The target is a NADAR domain-containing protein from the Patescibacteria group.

Target sequence: MNNQIGFYEGDFYSLSNFSAHEVVIEGVTYATAEHAYQVLKFSDSAQREKIKGAASAWLAREFGQSKKGRVENFDKIAVIKEIMRAKLLQHEDVRAALIKTGDSIILKNHPGDDGFWGCGADGTGQNVMGKIWMELRNEVAGKI

Starting nanobody, numbered sequentially along the chain: EVQLVESGGGLVQAGGSLRLSCVASGITFSSSAVAWYRQPPGNERDWVATIARLVTAPADSVKGRFTVSRDNAKNTLYLQMNSLEPEDTATYYCWDSDRKIWGQGTLVTVSS

Folding the sequences together gives this model.
């Protein structure tokens, strides 16, 4: 039986983009990985500042739903992976949590998940974010 | 042929410095992440430092003493190691994330 760990469960919430872990990217500090991801979706400076200054990751995500002022041809998988790597390299507790997952399958298991980033309501989603965490786990453990 | 080749290892006294180089041939280093790892005698391979697209970071154990850098014109990754201690003794490997390849390693021995 394969072990599975959902990172919206208990001790692994630090793997969520919503956790209270600042990320520094190109000299800019973002309150959470979610703030960073939502900011980078936009080229419009006013929208970027609105998102960056959001009081919570939930508000950053809500502000990030705007369809105007977006970067053209945004490579969301590459961008989110680089933000997740930055968070991982900048936070010892995040590295420890990731290593603690061992060889388990990592799932983004949020109840409202759309099935692209996570496993979806029926567990058949692509789980792209979980797959990225498993790749990054191998990088920090020296296993490849 | 495609390979990574480390050099610059050797025997050094505690407190000393070394600079390791890793030259890529047959490929260019990836823009995603390139890194140094080390394997102490009889132990598992440990992460040392990474240059990624959005961040550069040393592992906590070498922070302040080791600096990773790259020279894209020379297709070379460097590891500057200062204030070396006997526990830094290891074979040092470079690694390329997109290609999932390792170099052959270069031995660093730090004597007391």
């Amino acid at each position: 039986m394969n072990n599975q760990i959902g990172f919206y469960e208990g001790d692994f919430y630090s793997l969520s983009n919503f956790s209270a872990h600042e990320v520094v990217i190109e000299g800019v500090t973002y309150a959470t990985a979610e703030h960073a991801y939502q900011v980078l979706k936009f080229s419009d400076s006013a929208q970027r500042e609105k998102i960056k200054g959001a009081a919570s990751a939930w508000l950053a995500r809500e502000f990030g739903q705007s369809k105007k002022g977006r970067v053209e041809n945004f490579d969301k998988i590459a961008v989110i992976k680089e933000i997740m790597r930055a968070k991982l390299l900048q936070h010892e507790d995040v590295r420890a949590a990731l290593i603690k997952t061992g060889d388990s399958i990592i799932l983004k298991n949020h109840p409202g998940d759309d099935g692209f980033w996570g496993c979806g309501a029926d567990g058949t989603g692509q789980n792209v974010m979980g797959k990225i965490w498993m790749e990054l786990r191998n990088e920090v453990a020296g296993k490849i | 042929e495609v390979q990574l080749v480390e050099s610059g290892g050797g025997l050094v006294q505690a407190g000393g410095s070394l600079r390791l180089s890793c030259v890529a041939s047959g490929i260019t280093f990836s823009s995603s992440a390139v890194a140094w790892y080390r394997q102490p005698p009889g132990n598992e391979r440990d992460w040392v430092a990474t240059i990624a697209r959005l961040v550069t970071a040393p592992a906590d154990s070498v922070k302040g003493r080791f600096t990773v850098s790259r020279d894209n014109a020379k297709n070379t990754l460097y590891l500057q190691m200062n204030s070396l201690e006997p526990e830094d003794t290891a074979t040092y490997y470079c690694w390329d994330s997109d290609r999932k390849i390792w170099g052959q390693g270069t031995l660093v021995t730090v004597s007391s």

Every structure and outcome here is a computed prediction, and nothing comes from an assay.

## Step 1: R53V

Q: The binder's R53, in CDR2, rests against the target's E82. What is the predicted effect of R53V on binding?

A: Negative. The variant has no reliable pose. Valine probably lacks the reach and positive charge that suit an acidic partner. We keep the starting design.

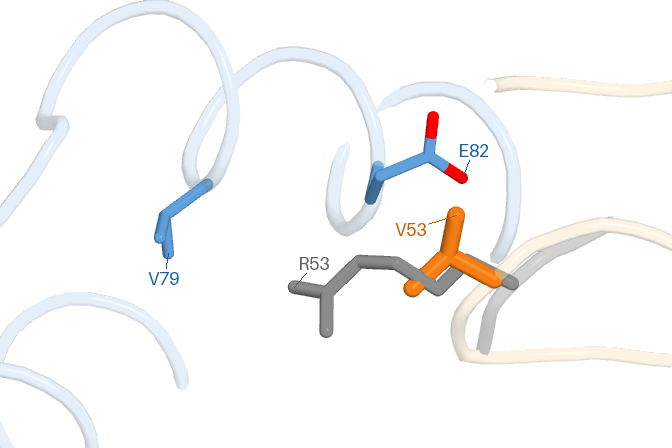
R53V near the target's V79 and E82, with the old side chain gray, the new one orange and target residues blue. Dashes in these pictures mark polar contacts in a single prediction; some don't hold up in repeat predictions, and the text doesn't count them.

## Step 2: R53I

Q: Isoleucine offers a little more bulk than valine. Is R53I, at the same contact with the target's E82, likely to hurt the interaction?

A: Yes, it likely does, and the pose is again uncertain. Both edits suggest that a branched hydrocarbon is a poor partner for glutamate. R53 stays.

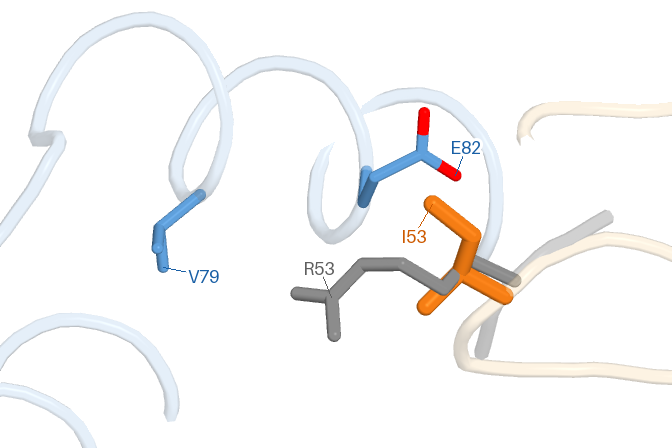
R53I near the target's V79 and E82.

## Step 3: A33V

Q: The binder's A33, in CDR1, lies against the target's R85. How does A33V compare with the best design so far?

A: It probably outperforms it, and we carry it forward. V33 still touches R85, perhaps fitting more snugly along the arginine's hydrocarbon stem. Elsewhere, the binder's Y37 reaches the target's I144, W47 reaches V140, and S97 forms a hydrogen bond to E139, while W95 loses touch with E139.

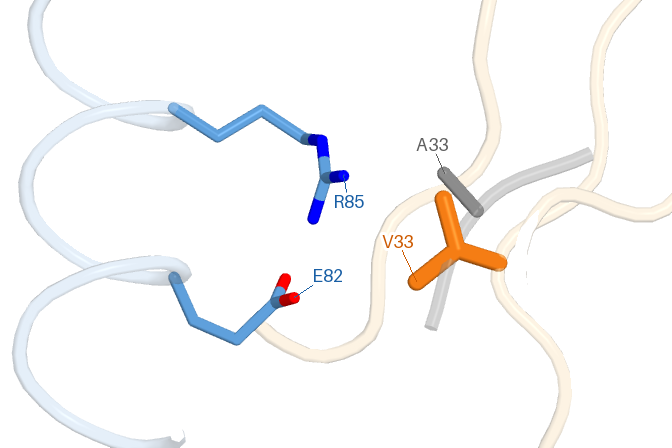
A33V beside the target's E82 and R85.

## Step 4: A52G and A57L

Q: In CDR2, the binder's A52 touches the target's R85, and A57 touches L89. Would a variant with A52G and A57L outcompete the best design so far?

A: No, it is predicted to lose by a wide margin, with no dependable pose. Glycine may loosen the loop, or leucine may crowd L89, but we cannot separate the two effects. Both edits are dropped.

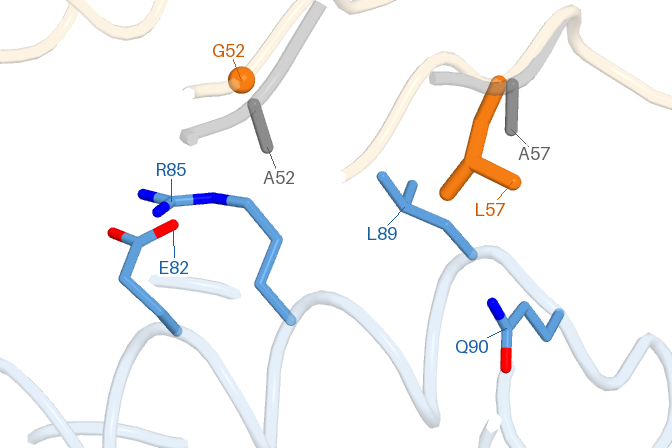
A52G and A57L, laid onto the earlier design's pose, near the target's E82, R85, L89 and Q90.

## Step 5: S97R

Q: The binder's S97, in CDR3, makes a hydrogen bond to the target's E139. Does S97R strengthen the hold?

A: No, predicted binding gets much weaker, and the binder cannot be placed with confidence. Arginine can pair with glutamate, but here it may be too long to fit, and the target's K81 and R85 could repel it. We keep serine.

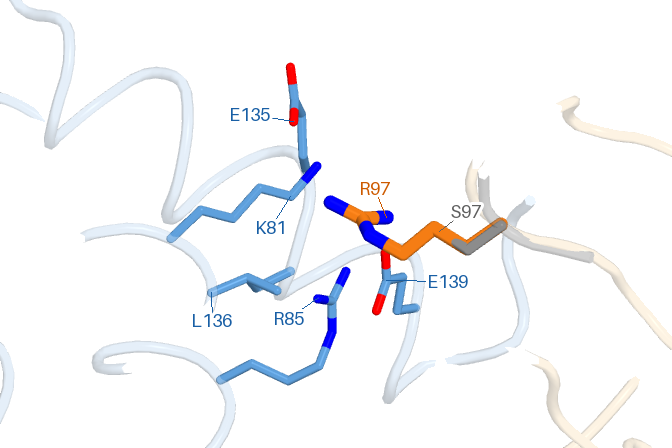
S97R, laid onto the earlier design's pose, near the target's K81, R85, E135, L136 and E139.

## Step 6: V55L

Q: The binder's V55, in CDR2, sits against A86 and L89 on a target helix. How does the V55L variant bind compared with the best design so far?

A: It is expected to bind far more weakly, and no clear pose emerges. Leucine is also hydrophobic, so the likely problem is shape: it reaches farther into a space that valine may already fill. V55 stays.

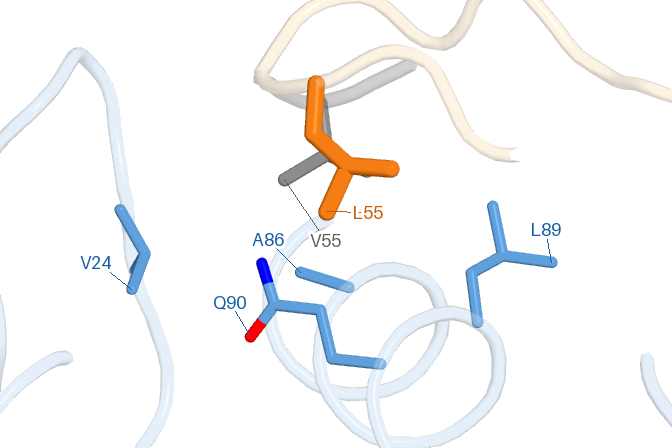
V55L among the target's V24, A86, L89 and Q90.

## Step 7: A57F

Q: We return to the binder's A57, which touches the target's L89. What is the predicted effect of A57F?

A: Strongly negative, leaving no trustworthy pose. This edit stands alone, and it suggests there is little room beside L89. That would also fit the result with leucine in step 4. We keep alanine.

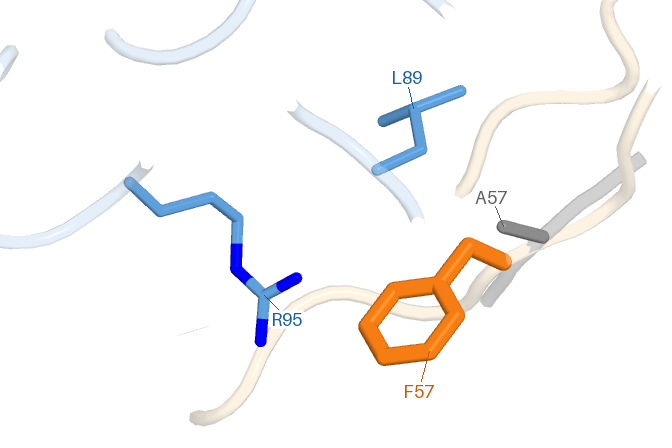
A57F near the target's L89 and R95.

## Step 8: S30L and V33A

Q: In CDR1, the binder's S30 has no lasting target contact, while V33 touches the target's R85. Are S30L and V33A together likely to hurt the interaction?

A: Yes, they likely do, and the pose becomes uncertain. Step 3 favors valine over alanine at 33, so the reversal probably explains some of the loss, though S30L may contribute too. Neither edit is kept.

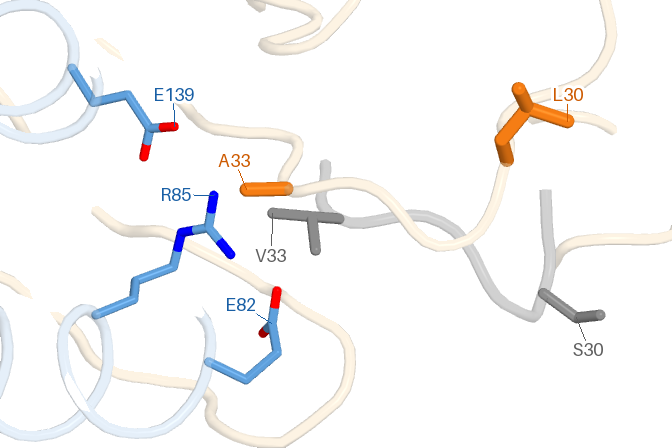
S30L and V33A, with the target's E82, R85 and E139.

## Step 9: R53K and V55P

Q: In the best design so far, the binder's R53 forms a salt bridge with the target's E82, and V55 touches A86 and L89. How does a variant with R53K and V55P compare?

A: It probably underperforms badly, and it has no convincing pose. Lysine keeps the charge but changes its geometry, while proline restricts the backbone and could reshape CDR2. Either could be responsible, and both are dropped.

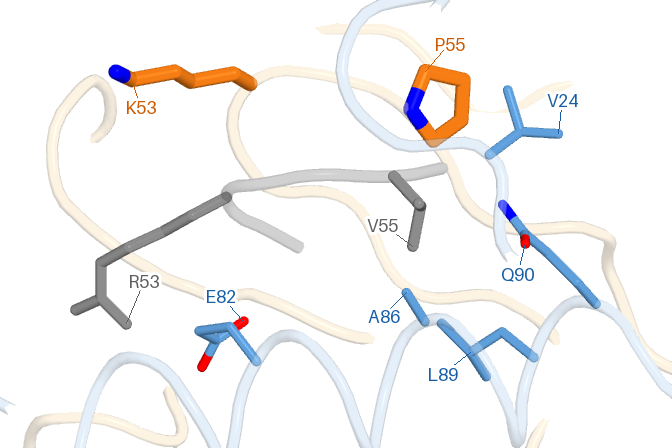
R53K and V55P, laid onto the earlier design's pose, near the target's V24, E82, A86, L89 and Q90.

## Step 10: A52R and A57P

Q: The binder's A52 and A57 still touch the target's R85 and L89, respectively. Would a variant with A52R and A57P outcompete the best design so far?

A: No, it would plausibly lose heavily, and its placement is unresolved. A52R would put a large positive side chain beside the positive R85, and proline may distort the backbone. We cannot divide the blame, and both alanines stay.

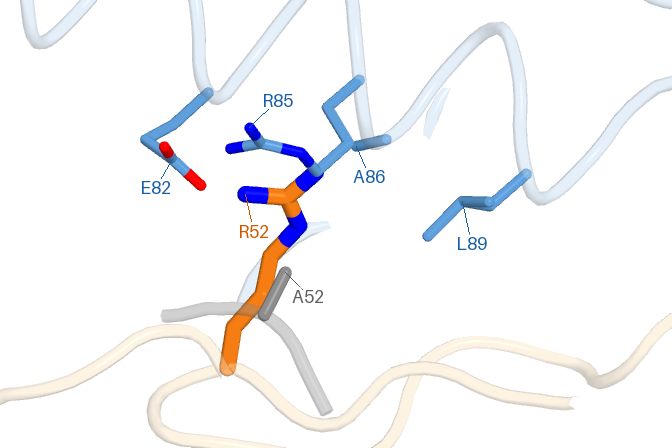
A52R, laid onto the earlier design's pose, near the target's E82, R85, A86 and L89.

## Step 11: W95L

Q: The binder's W95, in CDR3, leans on I144, the last residue of the target sequence. Does W95L strengthen the hold?

A: Yes, predicted binding strengthens, and we adopt the edit. L95 keeps the contact with I144, the binder's K100 joins it there, and W102 meets the target's G142. The binder's Y37, W47 and V55 lose contact with I144, V140 and L89, respectively. The smaller hydrophobic side chain may let the target's tail settle more comfortably.

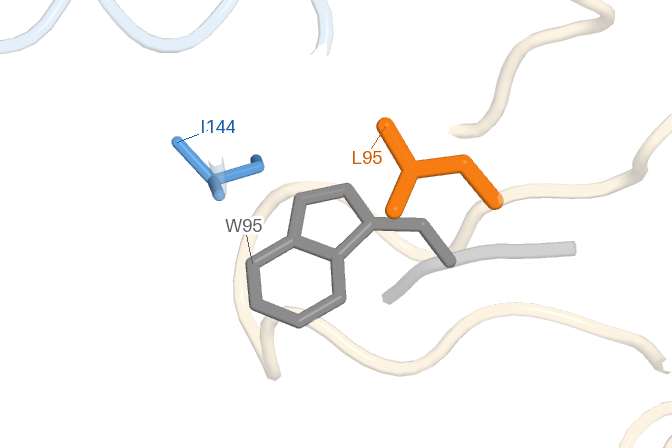
W95L beside the target's I144.

## Step 12: S97A

Q: The binder's S97 now only grazes the target's E139 and I144. How does the S97A variant bind compared with the best design so far?

A: It is predicted to bind more tightly, so we keep it. A97 rests against E139. With its earlier hydrogen bond gone, serine's hydroxyl may offer little, while a methyl group fits. A preference for small size would also explain the arginine result in step 5.

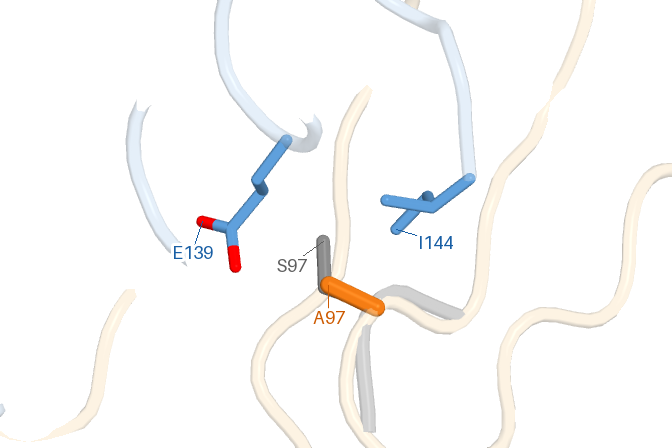
S97A beside the target's E139 and I144.

## Step 13: L95W

Q: The binder's L95 touches the target's I144. With A97 now in place, what is the predicted effect of L95W?

A: Strongly negative. W95 touches both E139 and I144, and the binder's Y37 and W102 also reach I144. But A97 loses E139, K100 loses I144, and W102 loses G142. The large ring seems to make its contacts at its neighbors' expense. Leucine stays.

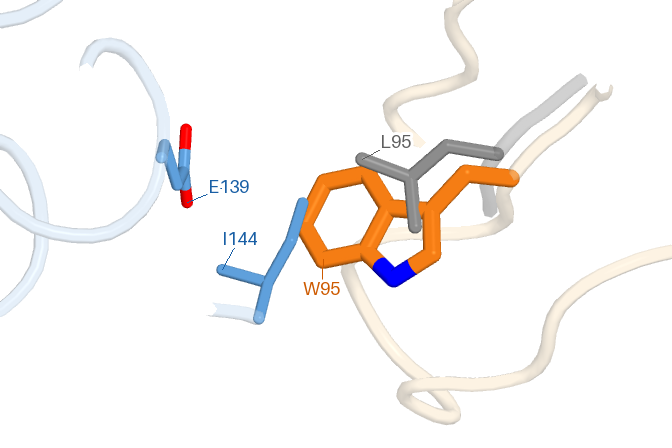
L95W beside the target's E139 and I144.

## Step 14: V34L

Q: The binder's V34, in CDR1, makes no consistent contact with the target. Is V34L likely to hurt the interaction?

A: Yes, it likely hurts a great deal. L34 also stays clear of the target, while the binder's L54 gains packing and a backbone hydrogen bond with the target's E26. These contacts do not explain the loss, though leucine might disturb the nanobody's own core. We keep valine.

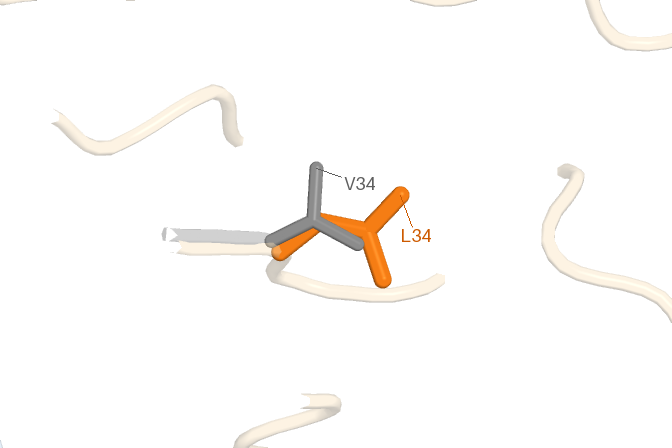
V34L, with no target residue close enough to draw.

## Step 15: T56I

Q: The binder's T56, in CDR2, has no regular partner on the target. How does T56I compare with the best design so far?

A: It probably matches it. I56 finds no partner either, which suggests this side chain matters little to the interface. We retain threonine.

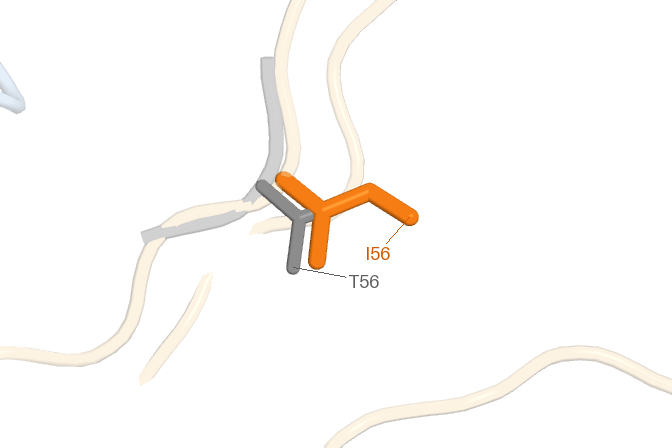
T56I, with no target residue close enough to draw.

## Step 16: F29I and S32D

Q: Neither F29 nor S32, in the binder's CDR1, stays in touch with the target. Would a variant with F29I and S32D outcompete the best design so far?

A: Yes, plausibly it would, and we carry both forward. Neither new residue makes a lasting target contact, so contacts do not explain the gain. A change in loop shape or charge might, but we cannot credit either edit alone.

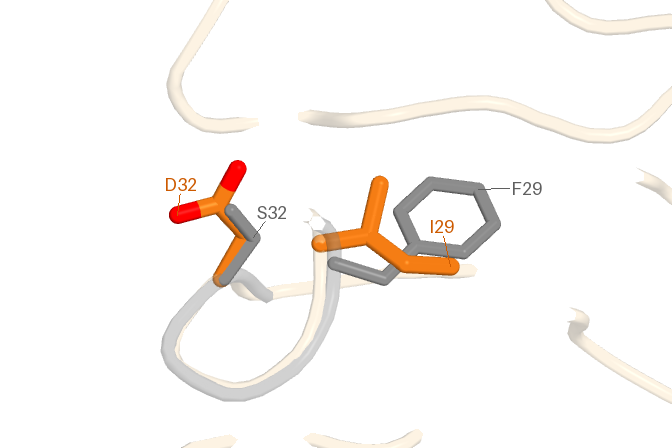
F29I and S32D, with no target residue close enough to draw.

## Step 17: L95W

Q: The binder's L95 still touches the target's I144. With I29 and D32 in place, does L95W strengthen the hold?

A: No, predicted binding gets weaker. W95 touches I144, but the binder's W102 loses its hydrogen bond to that residue's backbone. As in steps 11 and 13, the bulkier side chain appears to unsettle the contacts around it. We keep leucine.

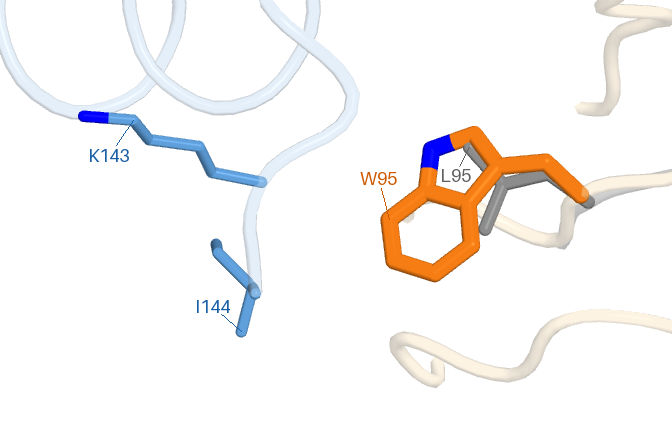
L95W beside the target's K143 and I144.

## What this target wants

The best design overall carries F29I, S32D, A33V, W95L and S97A. It is predicted to bind far better than the start, with a confidently modelled interface.

Final sequence: EVQLVESGGGLVQAGGSLRLSCVASGITISSDVVAWYRQPPGNERDWVATIARLVTAPADSVKGRFTVSRDNAKNTLYLQMNSLEPEDTATYYCLDADRKIWGQGTLVTVSS

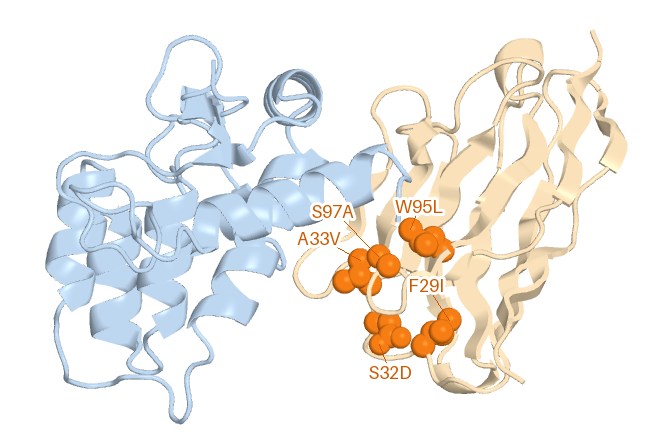
The final complex, with the target pale blue, the binder pale orange and the side chains that differ from the start as orange spheres.

Along the target's helix from E82 to L89, the predictions favor arginine at binder position 53 to pair with E82, and compact valines at 33, against R85, and at 55, against A86 and I25. The binder's L54 covers I25, E82 and I83, while W47 and T50 meet L89, although none of these binder residues is varied here.

At the target's tail, the predictions favor leucine at binder position 95 against I144 and alanine at 97 against E139. The binder's K100 also touches I144, and the framework aromatics Y37 and W102 make hydrogen bonds to the backbone of E139 and I144, respectively. Away from the interface, I29 and D32 are favored as a pair.

The predictions argue against branched hydrophobic residues at binder position 53 and against added bulk at 34, 55, 57, 95 and 97. Glycine or arginine at 52 and proline at 55 or 57 also warrant caution, though they appear only in paired edits. Overall, the modelled interface favors side chains that fit closely without crowding their neighbors.